The target is a Toprim domain-containing protein from Desulfurobacterium, possibly one domain of it: MEREKQRKLKLWLMELKNFINRTENTIIVVEGKRDKIALKKFGIDRVYPLKGKGFHDFAQILSDEIKPQSIILITDFDPEGEIIFQKLQKIFSRYNLPIDTSFREELRKTGIKFVEEIPKRIFK

The starting binder is an 86-residue minibinder: SIPEGMSEDEYDAEFDKRFYRFFEIDPEQAKLNLMFDDWLDEEFGPGSEKFDKEYLDENGFFSDADYDEVYARFLKALKAKGLLNQ

Modelled complex:
Amino acid sequence: MEREKQRKLKLWLMELKNFINRTENTIIVVEGKRDKIALKKFGIDRVYPLKGKGFHDFAQILSDEIKPQSIILITDFDPEGEIIFQKLQKIFSRYNLPIDTSFREELRKTGIKFVEEIPKRIFK
Amino acid sequence: SIPEGMSEDEYDAEFDKRFYRFFEIDPEQAKLNLMFDDWLDEEFGPGSEKFDKEYLDENGFFSDADYDEVYARFLKALKAKGLLNQ
Repeated sequence: MEREKQRKLKLWLMELKNFINRTENTIIVVEGKRDKIALKKFGIDRVYPLKGKGFHDFAQILSDEIKPQSIILITDFDPEGEIIFQKLQKIFSRYNLPIDTSFREELRKTGIKFVEEIPKRIFK
Repeated sequence: SIPEGMSEDEYDAEFDKRFYRFFEIDPEQAKLNLMFDDWLDEEFGPGSEKFDKEYLDENGFFSDADYDEVYARFLKALKAKGLLNQ
């Protein structure tokens, strides 16, 4: 069971890296700066933290300026992260932004609770 | 997904080789970098206004020169504690 979840996390990282590399207009949205730093340890770029931003203001910038073809939403799986996820889906949908939820749902299956923990889980 | 005739240990070992090669990561260096992150939190605390002002840019990242300086201090601290033998 623990080995299977560890394999899933490693596969998840490889799949995310491959997807970002082959899609120039995809961005990743995470809760905070530490989540961005965690993903950067695996060379995963185009990660935008939410902290310090109004969600409607951020959605407006994405809609008007960045215009991504896909937005991968990855928030933590604690109660606050689930609330943020639901709120972002609602707001981004209102701005007709193209939301991808599949990477977050696959990440859930790895047993990770906080995105910033990924490097410690991999490099112990 | 484990190939026939391969043990779980053999599969995981081969998978890890591909994984670290794919990301171009030295796993021993990566462990040391995690220790560095923990050390920074102990020495300066996350969000220390004085540290952020002195060492971090507007996005919260070190300059290359400041990173090297602070990392060298970390390595000296590890050596002093006997935690860096390799």

The site combines positive charge with a hydrophobic patch. Acidic residues on the binder's first helix pair with the target's Arg3, Arg7 and Lys10, while those on its second helix meet target Arg34, Lys41 and Lys120. Between them, binder phenylalanines and other nonpolar side chains cover the target's Leu11, Leu13, Met14, Phe42, Ile122 and Phe123.

Every structure and binding effect here is computed, and none is measured. Each variant carries replacements in the binder and is compared with the baseline, the best design up to that point.

## Variant 1: F19Q, F23W, L34M

With F19Q, F23W and L34M, predicted binding weakens greatly. In the baseline, binder Phe19 and Phe23 share the target's Leu13, Met14 and Phe42, and binder Leu34 rests against target Pro119, Lys120 and Phe123. The variant cannot be placed reliably on the target, so its contacts are unknown. A polar glutamine and a bulky tryptophan may both fit this nonpolar patch poorly.

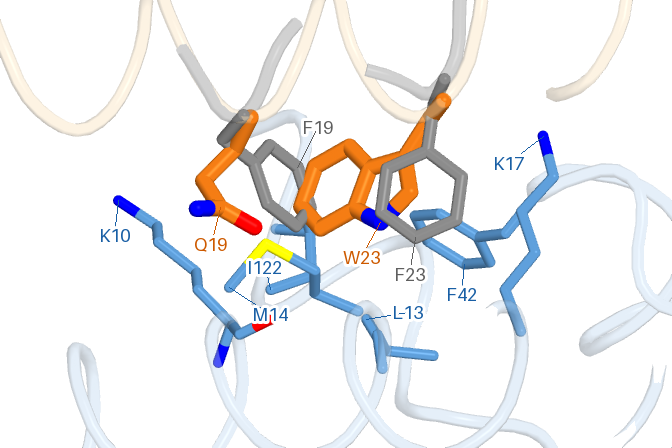
F19Q and F23W near target Leu13, Met14 and Phe42, with old side chains in gray, new ones in orange and target residues in blue. Throughout, dashed lines are the polar contacts of just the one model drawn; the description keeps to bonds found in a majority of the models.

## Variant 2: F15L, N33F, D64N

The computed binding call for F15L, N33F and D64N is a large gain. On the first helix, Leu15 keeps the contacts with target Lys10 and Leu11 and adds Arg7. On the second, Asn33 has no steady partner, whereas Phe33 lies against target Lys41 and Phe123. Asn64, on the third, only grazes the target.

The binder also shifts: its Tyr20 now hydrogen bonds to the backbone of target Ile122, and its Leu40 meets target Arg34 and Ile37. Extra buried surface at position 33 is a plausible cause of the gain, though no replacement is tested alone. All three enter the baseline.

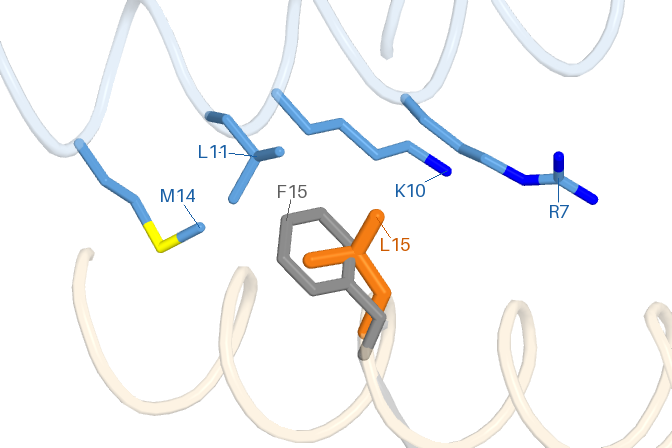
F15L beside target Arg7, Lys10, Leu11 and Met14.

## Variant 3: F33Y, L34A, D37E

For the F33Y, L34A and D37E variant, the modelled interface binds worse. Tyr33 keeps the phenylalanine's partners, and Glu37 adds a salt bridge to target Arg34. However, Ala34 touches only target Phe123, giving up Lys120 and Lys124. The lost packing may outweigh the extra charge pair on this second helix.

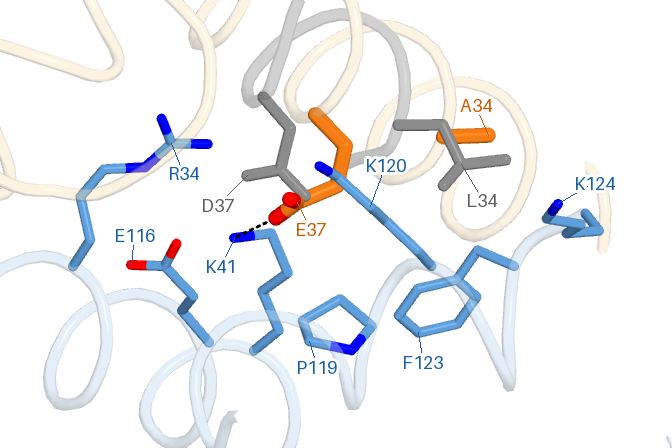
D37E and L34A with target Arg34, Lys41, Lys120 and Phe123.

## Variant 4: E8Q, Y11F, L34F

The sequence containing E8Q, Y11F and L34F is predicted to bind more loosely. Neutral Gln8 hydrogen bonds to target Arg7 but cannot make the glutamate's salt bridges to Arg3 and Arg7, which probably costs something. Phe11 still lies on target Arg7, and Phe34 trades target Lys124 for Pro119.

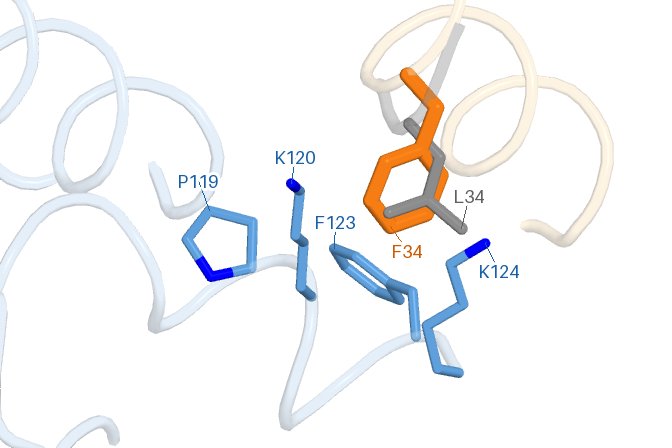
L34F among target Pro119, Lys120, Phe123 and Lys124.

## Variant 5: D16E, F33N, K76E

With D16E, F33N and K76E on the binder, expected affinity falls below the baseline. Glu16 preserves the salt bridge to target Lys10, and position 76 has no steady contact either way. Asn33 lets go of target Lys41 and Phe123. The binder shifts, losing its Tyr20 hydrogen bond and Leu40 packing, which suggests that the ring at 33 helps seat it.

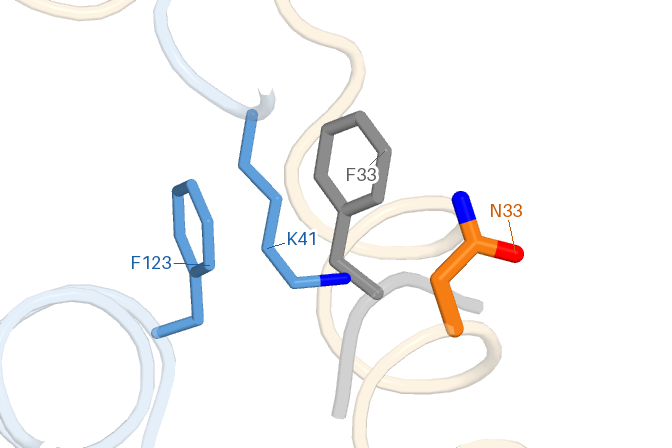
F33N near target Lys41 and Phe123.

## Variant 6: D16R, F23Y, I25V

With D16R, F23Y and I25V, modelled binding weakens sharply. Arg16 puts a positive charge where aspartate pairs with target Lys10, and the salt bridge disappears. In the loop after the first helix, the shorter Val25 keeps target Phe123 but loses Phe42. Tyr23 retains its packing and adds hydrogen bonds to the backbone of target Leu13 and Met14, without rescuing the variant.

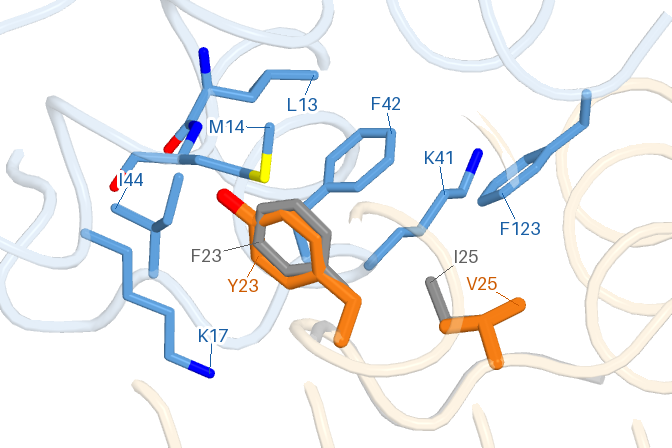
F23Y and I25V with target Leu13, Met14, Phe42 and Phe123.

## Variant 7: Y20F, F33N, G47E

The predicted call for Y20F, F33N and G47E is a large loss. Phe20 still touches target Phe123 but lacks the hydroxyl that bonds to the Ile122 backbone. Asn33 again has no steady partner, the binder shifts, and Glu47, in a loop, merely brushes target Arg34. The hydroxyl's own value cannot be separated from that of the missing ring.

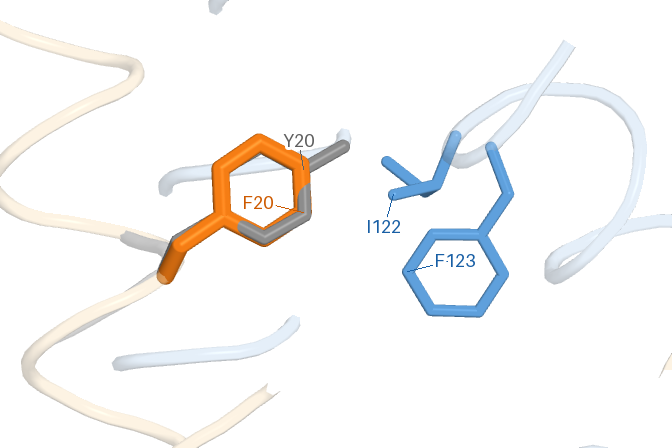
Y20F beside target Ile122 and Phe123.

## Variant 8: R18E, F19Y, Y55P

For R18E, F19Y and Y55P, the interface is computed to bind worse. Glu18 sits more firmly on target Met14, and Pro55 loses a faint loop contact with target Lys33. Tyr19 keeps target Phe42 and Ile122 but loses Lys10, Leu13 and Met14, while neighboring binder Tyr20 disengages. A hydroxyl may be hard to accommodate in this nonpolar spot.

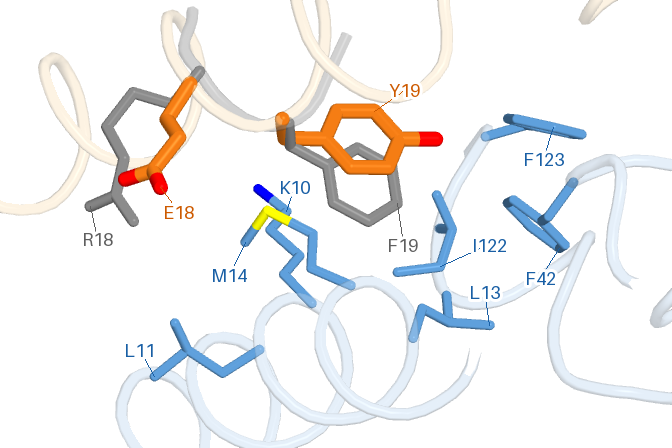
F19Y and R18E with target Leu13, Met14, Phe42 and Ile122.

## Variant 9: D16H, L40N, N64D

The sequence with D16H, L40N and N64D is expected to bind more loosely. His16 gives up the salt bridge to target Lys10, and polar Asn40 loses most of the leucine's packing on target Arg34 and Ile37. Asp64 gains salt bridges to target Lys36 and Lys40, but also approaches the like-charged Asp45. The new charge pairs apparently do not cover these costs.

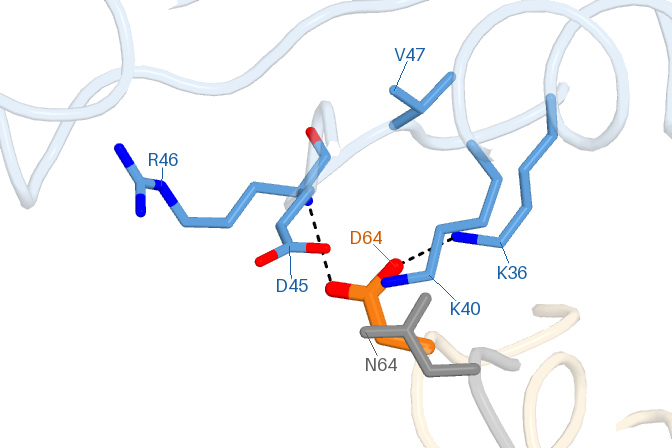
N64D with target Lys36, Lys40, Asp45 and Arg46.

## Variant 10: F33N, N64D, A80K

With F33N, N64D and A80K, predicted affinity drops far below the baseline. None of the three new side chains holds a steady target contact, so the Asp64 salt bridges do not recur. The clearest direct loss is the ring against target Lys41 and Phe123. Binder Leu15 remains, and seems unable to sustain the earlier gain by itself.

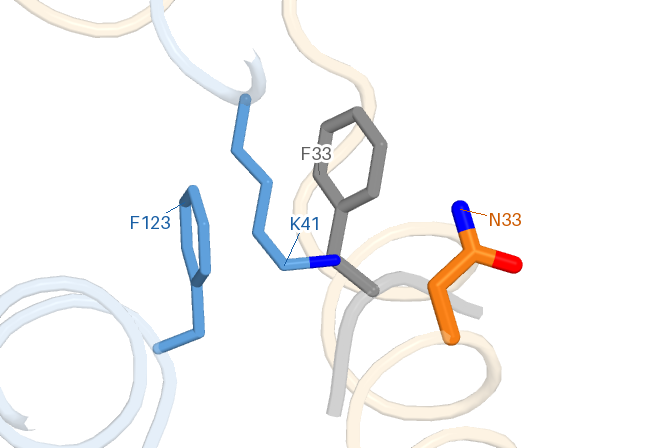
F33N beside target Lys41 and Phe123.

## Variant 11: D9E, F33N, G47E

With D9E, F33N and G47E, computed binding weakens greatly. Glu9 keeps the salt bridge to target Arg3, and Glu47 hardly reaches target Arg34. Asn33 again comes with a shifted binder and lost contacts from binder Tyr20 and Leu40. Its recurring losses alongside different replacements strengthen the case for phenylalanine here.

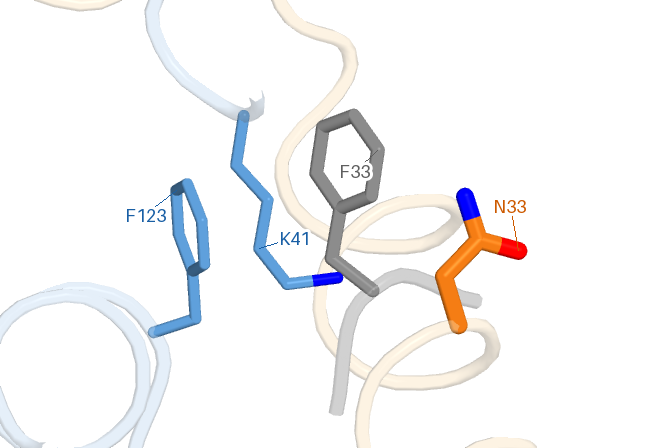
F33N shown with target Lys41 and Phe123.

## Variant 12: F19Y, I25L, L34V

The modelled call for F19Y, I25L and L34V is a large loss. Tyr19 loses target Leu13 and Met14, Leu25 loses target Phe42, and Val34 keeps only target Phe123. Binder Tyr20 also comes away. Each replacement looks conservative, but together they thin the hydrophobic contact, suggesting that shape matters as well as chemical class.

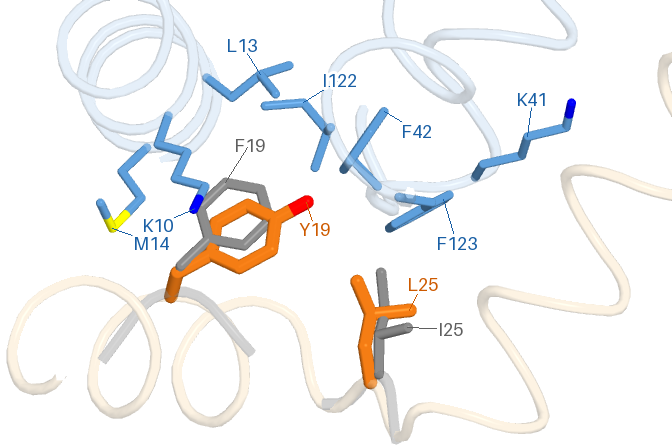
F19Y and I25L with target Leu13, Met14, Phe42 and Phe123.

## Variant 13: L15V, F36M, Y67K

For L15V, F36M and Y67K, the predicted interface binds far worse. The smaller Val15 no longer reaches target Lys10. Binder Phe36 and Tyr67, on the second and third helices, both cover target Ile37, and neither Met36 nor Lys67 keeps a steady contact. Uncovering that isoleucine probably hurts, and Lys67 may also be repelled by target Lys40.

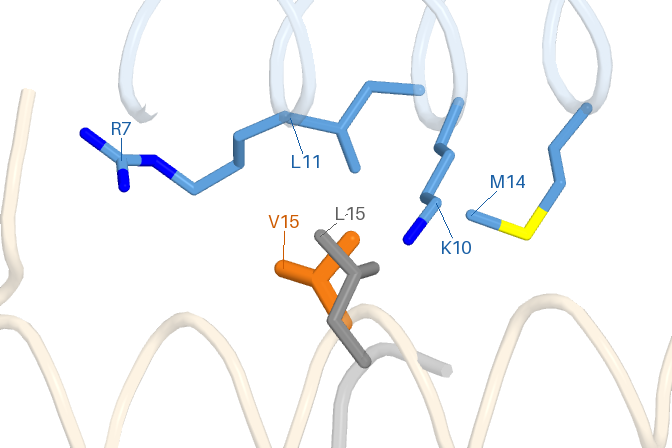
L15V beside target Arg7, Lys10, Leu11 and Met14.

## Variant 14: D12E, F33S, L34I

The sequence containing D12E, F33S and L34I binds more loosely in the prediction. Glu12 keeps the salt bridge to target Arg3 but loses Arg7, and Ile34 trades target Lys124 for Pro119. Ser33 hydrogen bonds to target Lys41 but leaves Phe123, and the binder's Tyr20 hydrogen bond and Leu40 packing disappear. A small polar group seems a poor substitute for the ring.

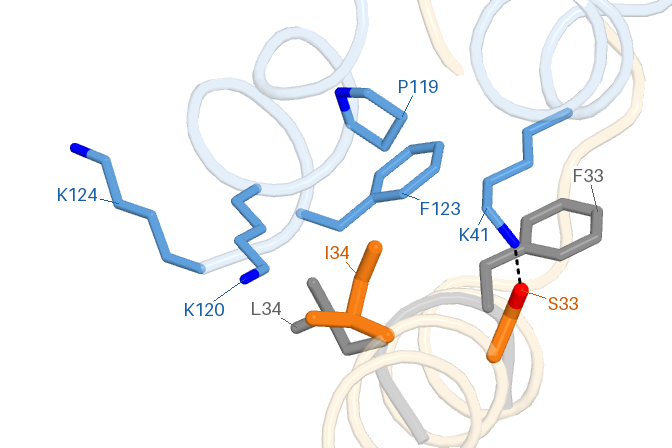
F33S and L34I with target Lys41, Pro119, Lys120 and Phe123.

## Variant 15: D16E, E54V, L56N

With D16E, E54V and L56N, computed affinity rises above the baseline. Glu16 maintains the salt bridge to target Lys10. In the loop before the third helix, Val54 makes a backbone hydrogen bond to target Lys33, where glutamate has no steady contact, and Asn56 turns a glancing touch into another hydrogen bond.

Binder Phe51 also gains a backbone bond to that lysine, although binder Asp52 loses its salt bridge to it. A better-seated loop is a reasonable inference, but the credit cannot be divided. All three replacements join the baseline.

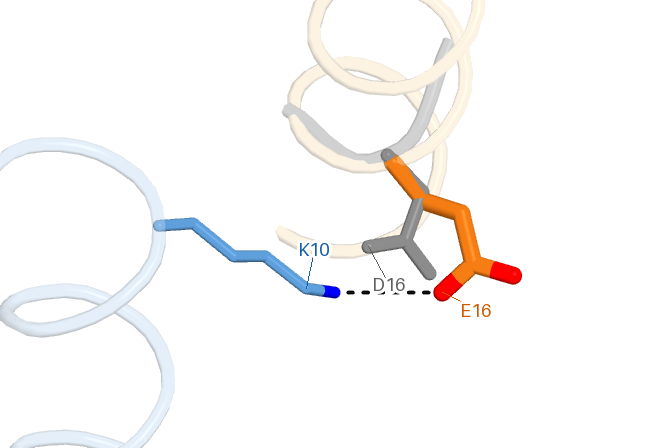
D16E beside target Lys10.

## Variant 16: D12E, F22W, Y67W

With D12E, F22W and Y67W, expected binding weakens sharply. Glu12 again keeps just one of two salt bridges, this time to target Arg7. Trp22 retains target Met14 and Asn18 but loses Lys17, while Trp67 keeps the tyrosine's partners, target Ile37 and Lys40. Several backbone hydrogen bonds change elsewhere, yet the contacts do not fully explain so large a drop.

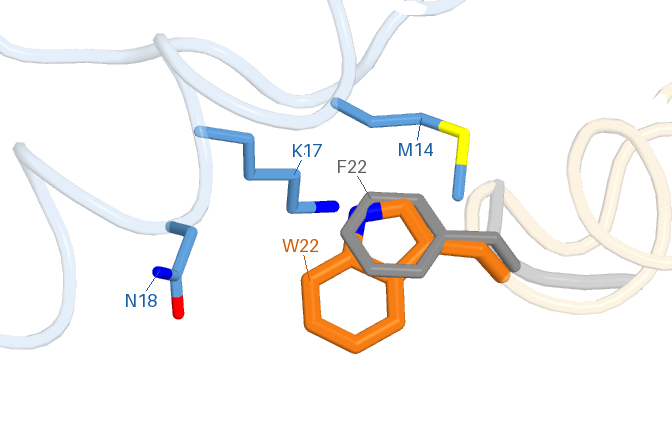
F22W with target Met14, Lys17 and Asn18.

## Variant 17: D9Q, F19W, Y55M

The predicted call for D9Q, F19W and Y55M is a loss. Gln9 gives up the salt bridge to target Arg3, while Met55 settles against target Lys33. Trp19 gains target Phe123 and a hydrogen bond to the Lys10 backbone, but loses Leu13, and binder Tyr20 loses its hydrogen bond. Like tyrosine, tryptophan may fit this space less well than phenylalanine.

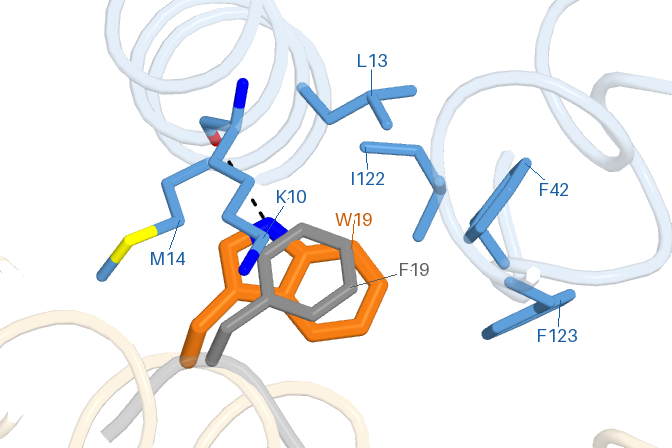
F19W with target Lys10, Leu13, Met14, Phe42 and Phe123.

## What the predictions favor

The best design overall is variant 15, which carries F15L, D16E, N33F, E54V, L56N and D64N. It has a confidently modelled interface and is predicted to bind far better than the start.

Its sequence is: SIPEGMSEDEYDAELEKRFYRFFEIDPEQAKLFLMFDDWLDEEFGPGSEKFDKVYNDENGFFSNADYDEVYARFLKALKAKGLLNQ

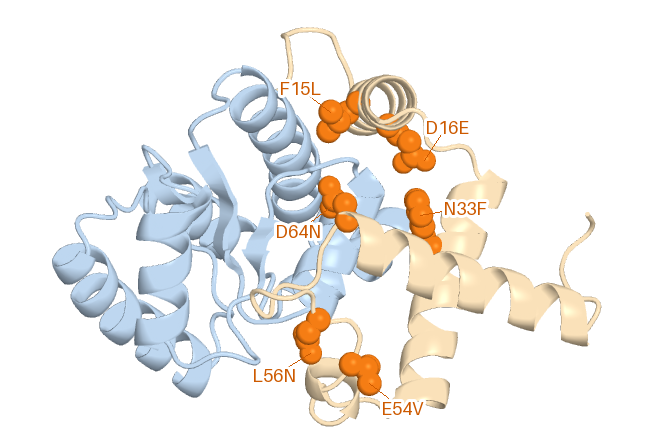
The final complex, with the target in pale blue, the binder in pale orange and side chains that differ from the start as orange spheres.

Because replacements come in groups, preferences at single positions remain inferences. The predictions favor a closely fitted hydrophobic center: phenylalanine at binder positions 19, 22, 23 and 33, leucine at 15 and 34, and isoleucine at 25. Binder Tyr20 adds a hydrogen bond to the target's Ile122 backbone, while binder Phe36, Leu40 and Tyr67 cover target Ile37.

Around this center, they favor acidic residues at binder positions 8, 9, 12 and 16, facing target Arg3, Arg7 and Lys10. Aspartate at 12 reaches both arginines, and either acid serves at 16. The loop holding binder Val54 and Asn56 does well when it offers hydrogen bonds to target Lys33.

The changes to avoid are removing the ring at binder position 33, making 19 larger or more polar, shortening the aliphatic side chains, and neutralizing or reversing the first helix's acids. In these models, an added salt bridge or hydrogen bond generally does not make up for lost hydrophobic packing.